# Mutating a nanobody against heat-shock protein HslJ

The surface that this nanobody covered on HslJ, a heat-shock protein from Algimonas, was a set of neighbouring strands bordered by a loop. An exposed phenylalanine lay among glycines and small polar residues, with lysine and glutamate to one side and the loop's proline, leucine and alanine to the other.

Target sequence, possibly a single domain: MIGRVVGSLVLMVALGACQKAISHAANRPLATLAGTEWGPIQGGVDQFVAFKSEGEVVGSGGCNNFFGSFTQNGRLITFGPLASTKKACPPPIMDAERDFLQLLEQVRAVDATFKELTLYGEDNQVLTTLRRRDWD

Starting nanobody: QVKLEESGGGLVQAGRSLRLSCAASEHIDSIDFMGWFRQAPGKERESVAVIDRDGIGTSYADSVKGRFTISRDNAKKTLYLQMNSLKPEDTAVYYCAAVDVAAGWEVSWGQGTQVTVSS

This is the structural model for those sequences.
């Protein structure tokens, strides 16, 4: 009874399906980026980008908040104009913020797992890898 | 949650101007960002212009720079888009958006106003 139930519970399908599911999930964009937030894995600067359901993007560059749009076609993505607030912070934070916002402007493609978002520029160069932060 | 209502759209000849308004149901002093987006037939919605709370931080799509001006009047609870030198490619439904960071970065949308630019 025990071994036959386990053996017949589609285990033959599980191995093949798991490999295909993992491969297809890794090669497909997430159905949408909407509803997800991403930030640097390490950093003394609180940066993040969040994708909203109607093509909006919001976040922080570390000192200032920002808002704008993104468009996505499969793995291809671009950010539209981003506005930011104009607070002044110490120069290292301002430099990190400028670099983060400039990095977003360079993005042309993404690759996302459930935990990591890799941002690519032109010619498929890796710009950065972010970690998901919105599932708590 | 703030409710937004756009007005001022219509049919206009190329080269002319329109001014869009977006009235908010509540005070917008605490609304960190507001913006205008547009959606042309068969295209995805795209940002046109965004503005921060104080009216100083602005950004525009390249296609409208120098022609469009975003502004906000917090006392009147209103966002504006002045659209000059209109082109047929500006034809779209225009949407107002507001972002409240303190409310969990929630984005509120209006229902849209049609702008049609004839050649």
């Amino acid at each position: 009874m025990i071994g036959r139930v386990v053996g017949s519970l589609v285990l033959m399908v599980a191995l093949g399906a798991c490999q295909k599911a993992i491969s297809h999930a890794a090669n497909r964009p997430l159905a949408t980026l909407a509803g997800t937030e991403w930030g640097p894995i390490q950093g003394g600067v609180d940066q993040f980008v969040a994708f909203k359901s109607e093509g909006e993007v919001v976040g922080s560059g570390g000192c200032n908040n920002f808002f704008g749009s993104f468009t996505q076609n499969g793995r291809l993505i671009t950010f539209g104009p981003l506005a930011s607030t104009k607070k002044a912070c110490p120069p290292p934070i301002m430099d990190a913020e400028r670099d983060f916002l400039q990095l977003l402007e360079q993005v042309r493609a993404v690759d996302a797992t459930f935990k990591e978002l890799t941002l690519y520029g032109e010619d498929n160069q890796v710009l950065t890898t972010l970690r998901r932060r919105d599932w708590d | 949650q703030v409710k937004l209502e756009e007005s001022g759209g219509g049919l206009v000849q190329a080269g002319r101007s329109l001014r869009l308004s977006c009235a908010a149901s509540e005070h917008i002093d605490s609304i960190d960002f507001m913006g205008w987006f547009r959606q042309a037939p068969g295209k995805e919605r795209e940002s046109v212009a965004v503005i921060d709370r104080d009216g100083i931080g602005t950004s525009y799509a390249d296609s409208v720079k120098g022609r469009f001006t975003i502004s906000r009047d917090n006392a009147k609870k209103t966002l504006y888009l002045q659209m000059n030198s209109l082109k047929p490619e500006d034809t779209a439904v225009y949407y107002c958006a507001a972002v409240d960071v303190a409310a969990g970065w929630e984005v509120s949308w209006g229902q849209g106003t049609q702008v049609t630019v004839s050649s």

All structures were predicted, and every change in binding was computed from those models rather than measured. Residues are numbered sequentially along each chain, without an antibody numbering scheme.

At the start, the nanobody's Phe33, Phe37, Val50 and Val99 surrounded target Phe67, while its Trp105, Val107 and Trp109 reached the charged side. Each round mutated the parent sequence, meaning the best design up to that point.

## Round 1: V50F/V99Y

V50F/V99Y was predicted to diminish binding sharply. Val50 in CDR2 and Val99 in CDR3 had both rested on target Phe67, and the mutant could not be placed reliably. Two added rings may have crowded that phenylalanine, though neither was tested alone.

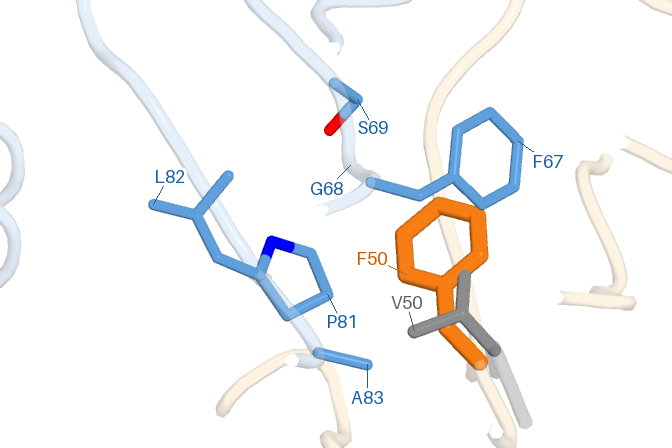
V50F near target Phe67 and Ala83, with the old side chain in gray, the new one in orange and target residues in blue. Throughout, dashed lines are the polar contacts of just the one model drawn; the text goes by what most predictions agree on, which may be fewer bonds.

## Round 2: F33M/G35W

F33M/G35W, both in CDR1, gave a far poorer predicted binder. Phe33 had spanned target Asn65 to Phe67 on a strand and Ala83 to Thr85 in the loop, while Gly35 only grazed Phe67. No dependable complex emerged, perhaps because tryptophan needed room that the glycine site lacked.

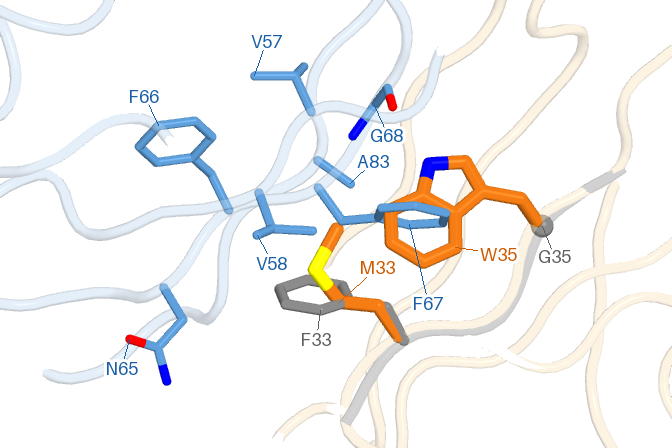
F33M/G35W overlaid on the parent's pose, near target Asn65, Phe67 and Ala83.

## Round 3: V101I/V107A

The CDR3 pair V101I/V107A was predicted to diminish binding. Val101 had just brushed target Asn65, and Val107 had leaned on target Lys52 and Glu56. Alanine may have left that edge underfilled, but the mutant's position was too uncertain to tell.

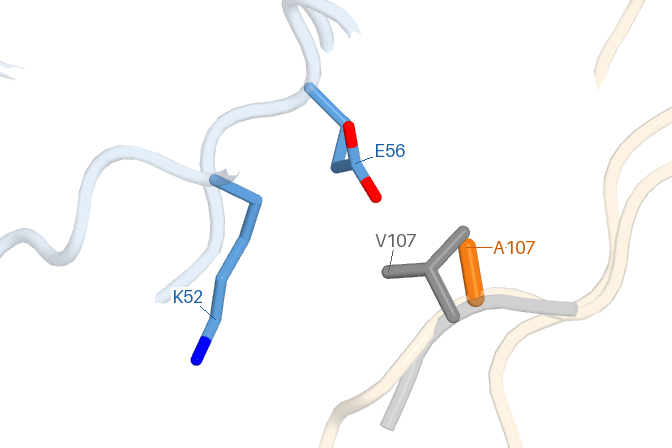
V107A beside target Lys52 and Glu56.

## Round 4: F33L/V107T

F33L/V107T was predicted to boost binding and became the parent sequence. Leu33 kept the contacts with target Asn65, Phe66 and Phe67 but lost those with the loop. Thr107 gave up target Lys52 and formed a hydrogen bond to Glu56, while the nanobody's Trp109 lost its own bond to that glutamate.

Threonine retains valine's branched shape and adds a hydroxyl, which plausibly suited the carboxylate. In the framework, Phe37 also reached target Glu56, and Ser47 gained contact with target Gly68 and a hydrogen bond to the backbone of Ser69. The gain could not be assigned to either mutation alone.

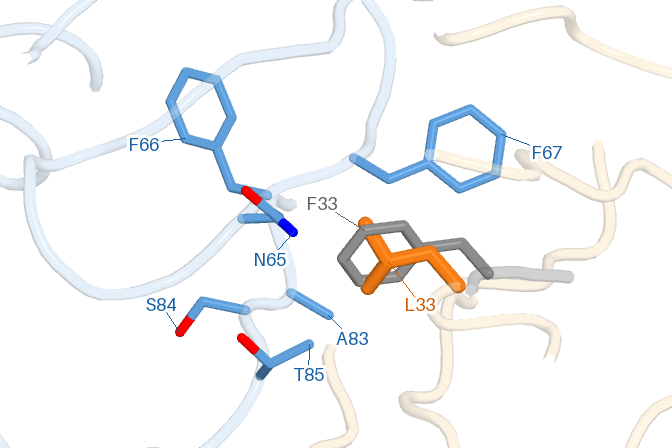
F33L against target Asn65 to Phe67 and Ala83 to Thr85.

## Round 5: I51T/S59Y

With I51T/S59Y in CDR2, the nanobody was a much poorer predicted binder. Ile51 had scarcely met target Ala83, whereas Ser59 had touched it and hydrogen-bonded to the backbone of target Leu82. The model found no convincing arrangement. Tyrosine may have been too large beside the loop, or threonine may have unsettled CDR2.

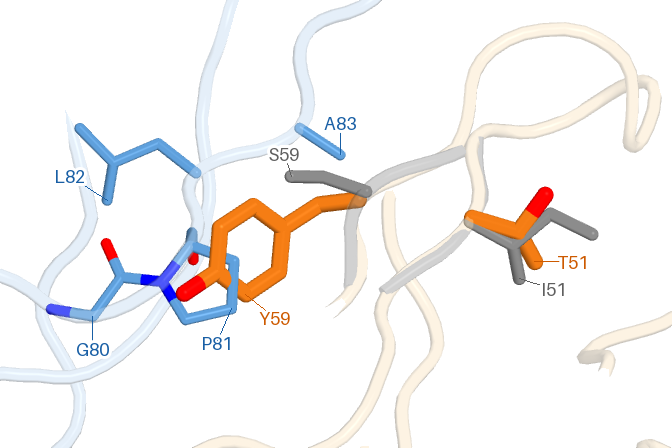
I51T/S59Y overlaid on the parent's pose, beside target Gly80 to Ala83.

## Round 6: L33K/G35F

L33K/G35F was predicted to diminish binding greatly. Leu33 had covered target Asn65 to Phe67, with Gly35 at the fringe of that ring, and the new contacts could not be established. Burying a lysine charge or forcing a ring into the glycine site could each have been costly.

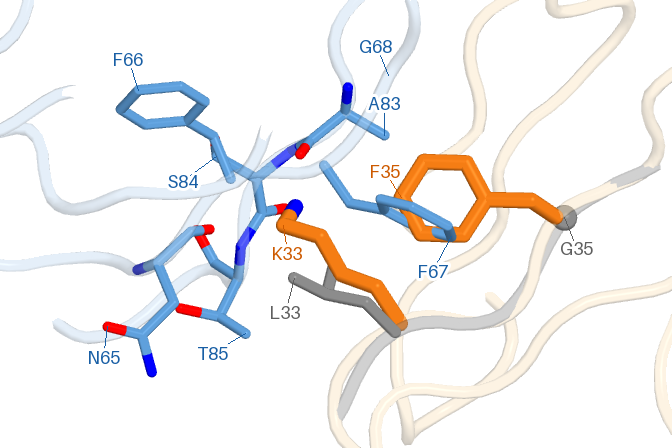
L33K/G35F overlaid on the parent's pose, near target Asn65, Phe67 and Ala83.

## Round 7: L33F/W105L

A far poorer predicted binder came from L33F/W105L. Trp105 in CDR3 had lain across target Phe48, Val58, Gly59 and Asn65, with a backbone hydrogen bond to Lys52. The mutant had no trustworthy placement. Since position 33 merely regained its starting residue, loss of the broad indole ring was the likelier cause.

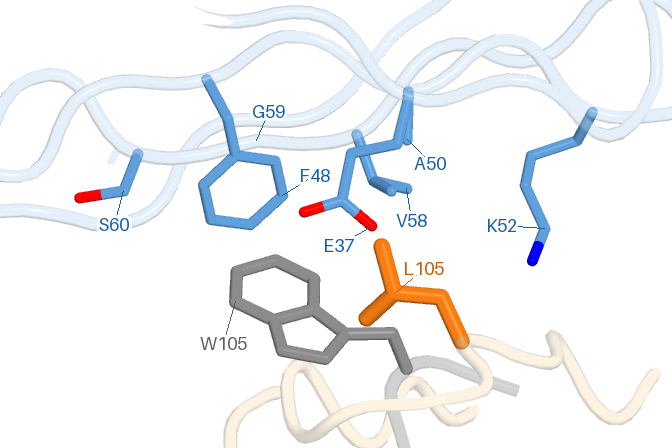
W105L among target Phe48, Lys52, Val58 and Gly59.

## Round 8: D32G/W105F

D32G/W105F was predicted to diminish binding severely. Asp32 in CDR1 had touched target Thr85, and no reliable complex showed what replaced its contact or those of Trp105. Phenylalanine may have covered too little of the tryptophan's site, while glycine may have loosened CDR1.

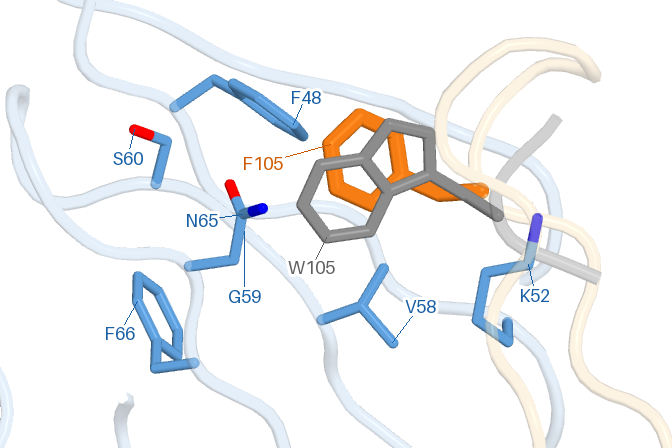
W105F among target Phe48, Val58, Gly59 and Asn65.

## Round 9: D32E/L33F/D52T

D32E/L33F/D52T made a better predicted binder and was carried forward. Glu32 in CDR1 and Thr52 in CDR2 both touched target Thr85, as the aspartates had. The restored Phe33 held the strand and again reached target Ser84 and Thr85. Nanobody Ser59 picked up target Pro81, although framework contacts with target Gly68 and the added bond to the Ser69 backbone were lost.

The ring's reach from strand to loop may have helped, as may removing a charge at position 52, but these effects were not separated.

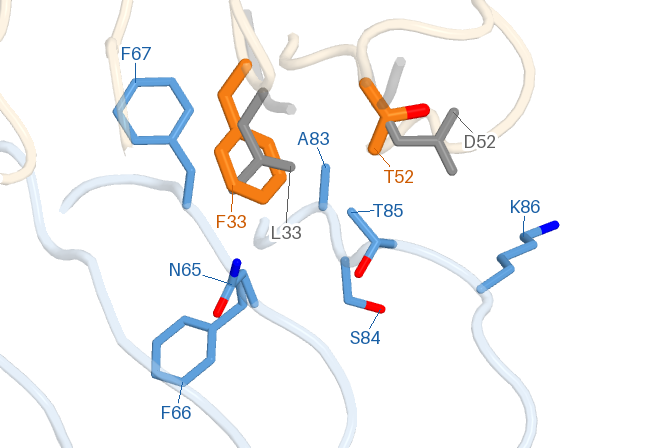
L33F/D52T near target Asn65 to Phe67 and Ala83 to Lys86.

## Round 10: F33V/G35W/S59W

F33V/G35W/S59W was a much poorer predicted binder than the parent sequence. It shortened Phe33, which had bridged strand and loop, and added bulk at Gly35 near target Phe67 and at Ser59 against target Pro81 to Ala83. Without a credible bound structure, crowding and lost coverage both remained possible explanations.

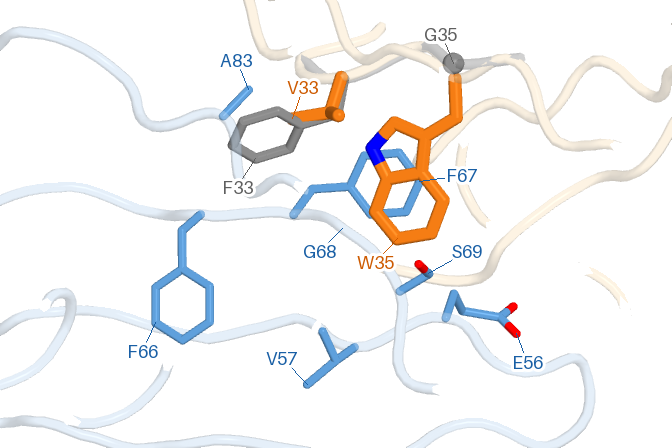
F33V/G35W overlaid on the parent's pose, near target Phe66, Phe67 and Ala83.

## Round 11: G104D/W105L

G104D/W105L in CDR3 was predicted to diminish binding. Position 104 made no lasting target contact as either residue. Leu105 kept target Phe48, Val58 and the backbone bond to Lys52, but no longer reached Gly59 or Asn65. Nanobody Val99 gained contact with target Val58, apparently too little to compensate. The smaller footprint at 105 probably mattered, though an effect of Asp104 could not be excluded.

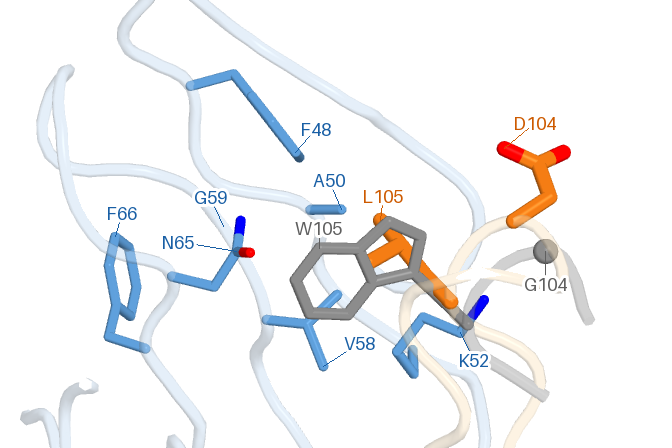
G104D/W105L near target Phe48, Lys52, Val58, Gly59 and Asn65.

## Round 12: T52Y/S59V/W105N

T52Y/S59V/W105N was predicted to diminish binding steeply. The nanobody's Thr52 and Ser59 had lined the target loop while Trp105 covered the strands, and the mutant settled into no clear position. Small, polar asparagine seemed a poor substitute for indole, and tyrosine may have crowded target Thr85.

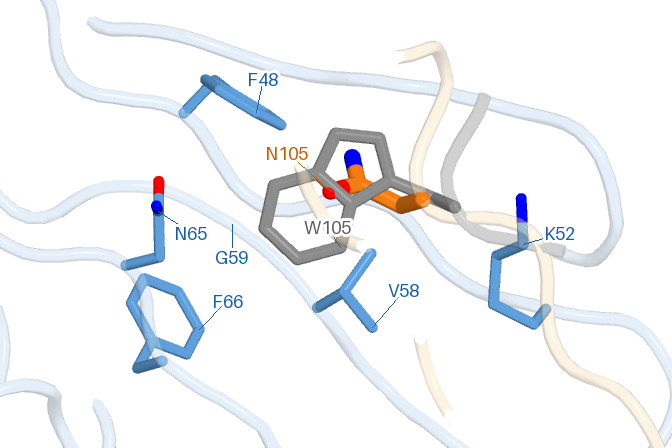
W105N among target Phe48, Val58, Gly59 and Asn65.

## Round 13: T58A/S59V

The CDR2 pair T58A/S59V was predicted to boost binding and entered the parent sequence. Nanobody position 58 had no persistent target contact before or after. Val59 lost serine's hydrogen bond to the target Leu82 backbone but stayed against Pro81, Leu82 and Ala83. Elsewhere on the nanobody, Phe33 regained target Ala83 and Ala61 left target Pro81.

A compact nonpolar side chain may have suited this nonpolar stretch better than a hydroxyl, although T58A could have acted indirectly. The result also suggested that valine was not the main problem in round 12.

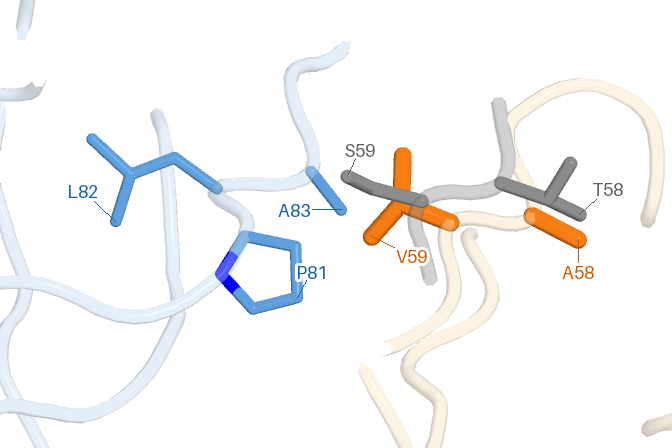
T58A/S59V beside target Pro81, Leu82 and Ala83.

## Round 14: F33W/V99P

F33W/V99P yielded a far poorer predicted binder. Both original residues had pressed on target Phe67, and the mutant's binding geometry was unresolved. Tryptophan may have overfilled the space between strand and loop, or proline may have distorted the base of CDR3.

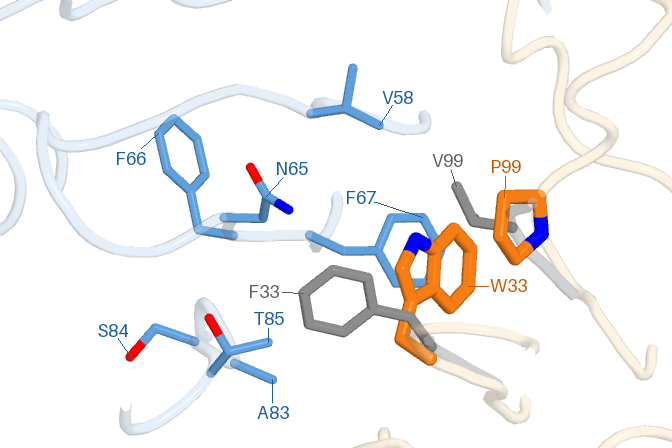
F33W/V99P overlaid on the parent's pose, near target Val58, Phe67 and Thr85.

## Round 15: F33R/W105Y

F33R/W105Y was predicted to diminish binding heavily. It replaced the nanobody's two broadest contacts, Phe33 across strand and loop and Trp105 around target Val58, and gave no reliable model of the complex. Arginine's charge may have been unwelcome beside target Phe67, and tyrosine offered less surface than tryptophan.

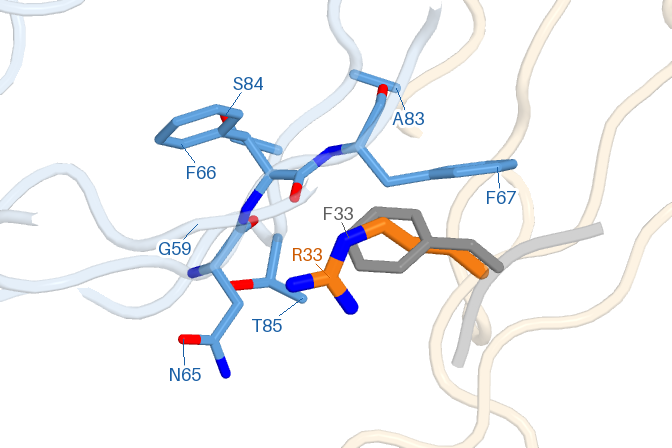
F33R near target Asn65 to Phe67 and Ala83 to Thr85.

## The accumulated mutations: D32E/D52T/T58A/S59V/V107T

The best design came from round 13 and was a far better predicted binder than the start, with a confidently modelled interface. It combined rounds 4, 9 and 13, with position 33 back at phenylalanine.

Final nanobody: QVKLEESGGGLVQAGRSLRLSCAASEHIDSIEFMGWFRQAPGKERESVAVITRDGIGAVYADSVKGRFTISRDNAKKTLYLQMNSLKPEDTAVYYCAAVDVAAGWETSWGQGTQVTVSS

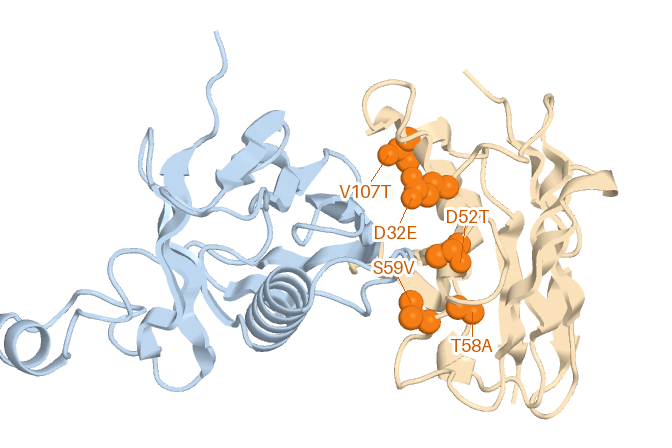
The whole final complex, with HslJ in pale blue, the nanobody in pale orange and side chains that differ from the start as orange spheres.

## What HslJ asked of a binder

The predictions favored two broad aromatic contacts from the nanobody: Phe33 joining the target's Phe67 strand to its loop, and Trp105 over target Phe48, Val58, Gly59 and Asn65. Leucine was tolerated at 33, but every variant lacking Trp105 fared worse. The nanobody's Phe37, Val50 and Val99 completed the nonpolar collar around target Phe67.

At the edges, the favored side chains were modest in size: nonpolar Val59 on target Pro81 to Ala83, Glu32 and Thr52 near target Thr85, and Thr107 offering a hydroxyl to target Glu56. The framework added hydrogen bonds from Ser47 to target Ser69 and from Glu44 to the backbone of target Gln72, plus a salt bridge from Arg45 to target Glu54.

The predictions disfavored variants with aromatic rings at nanobody positions 35, 50, 52, 59 or 99, a positive charge at 33, or proline at 99. Because mutations always came in groups, these were patterns rather than isolated effects. Overall, they favored keeping both aromatic anchors, leaving Gly35 small and matching the rim with compact side chains.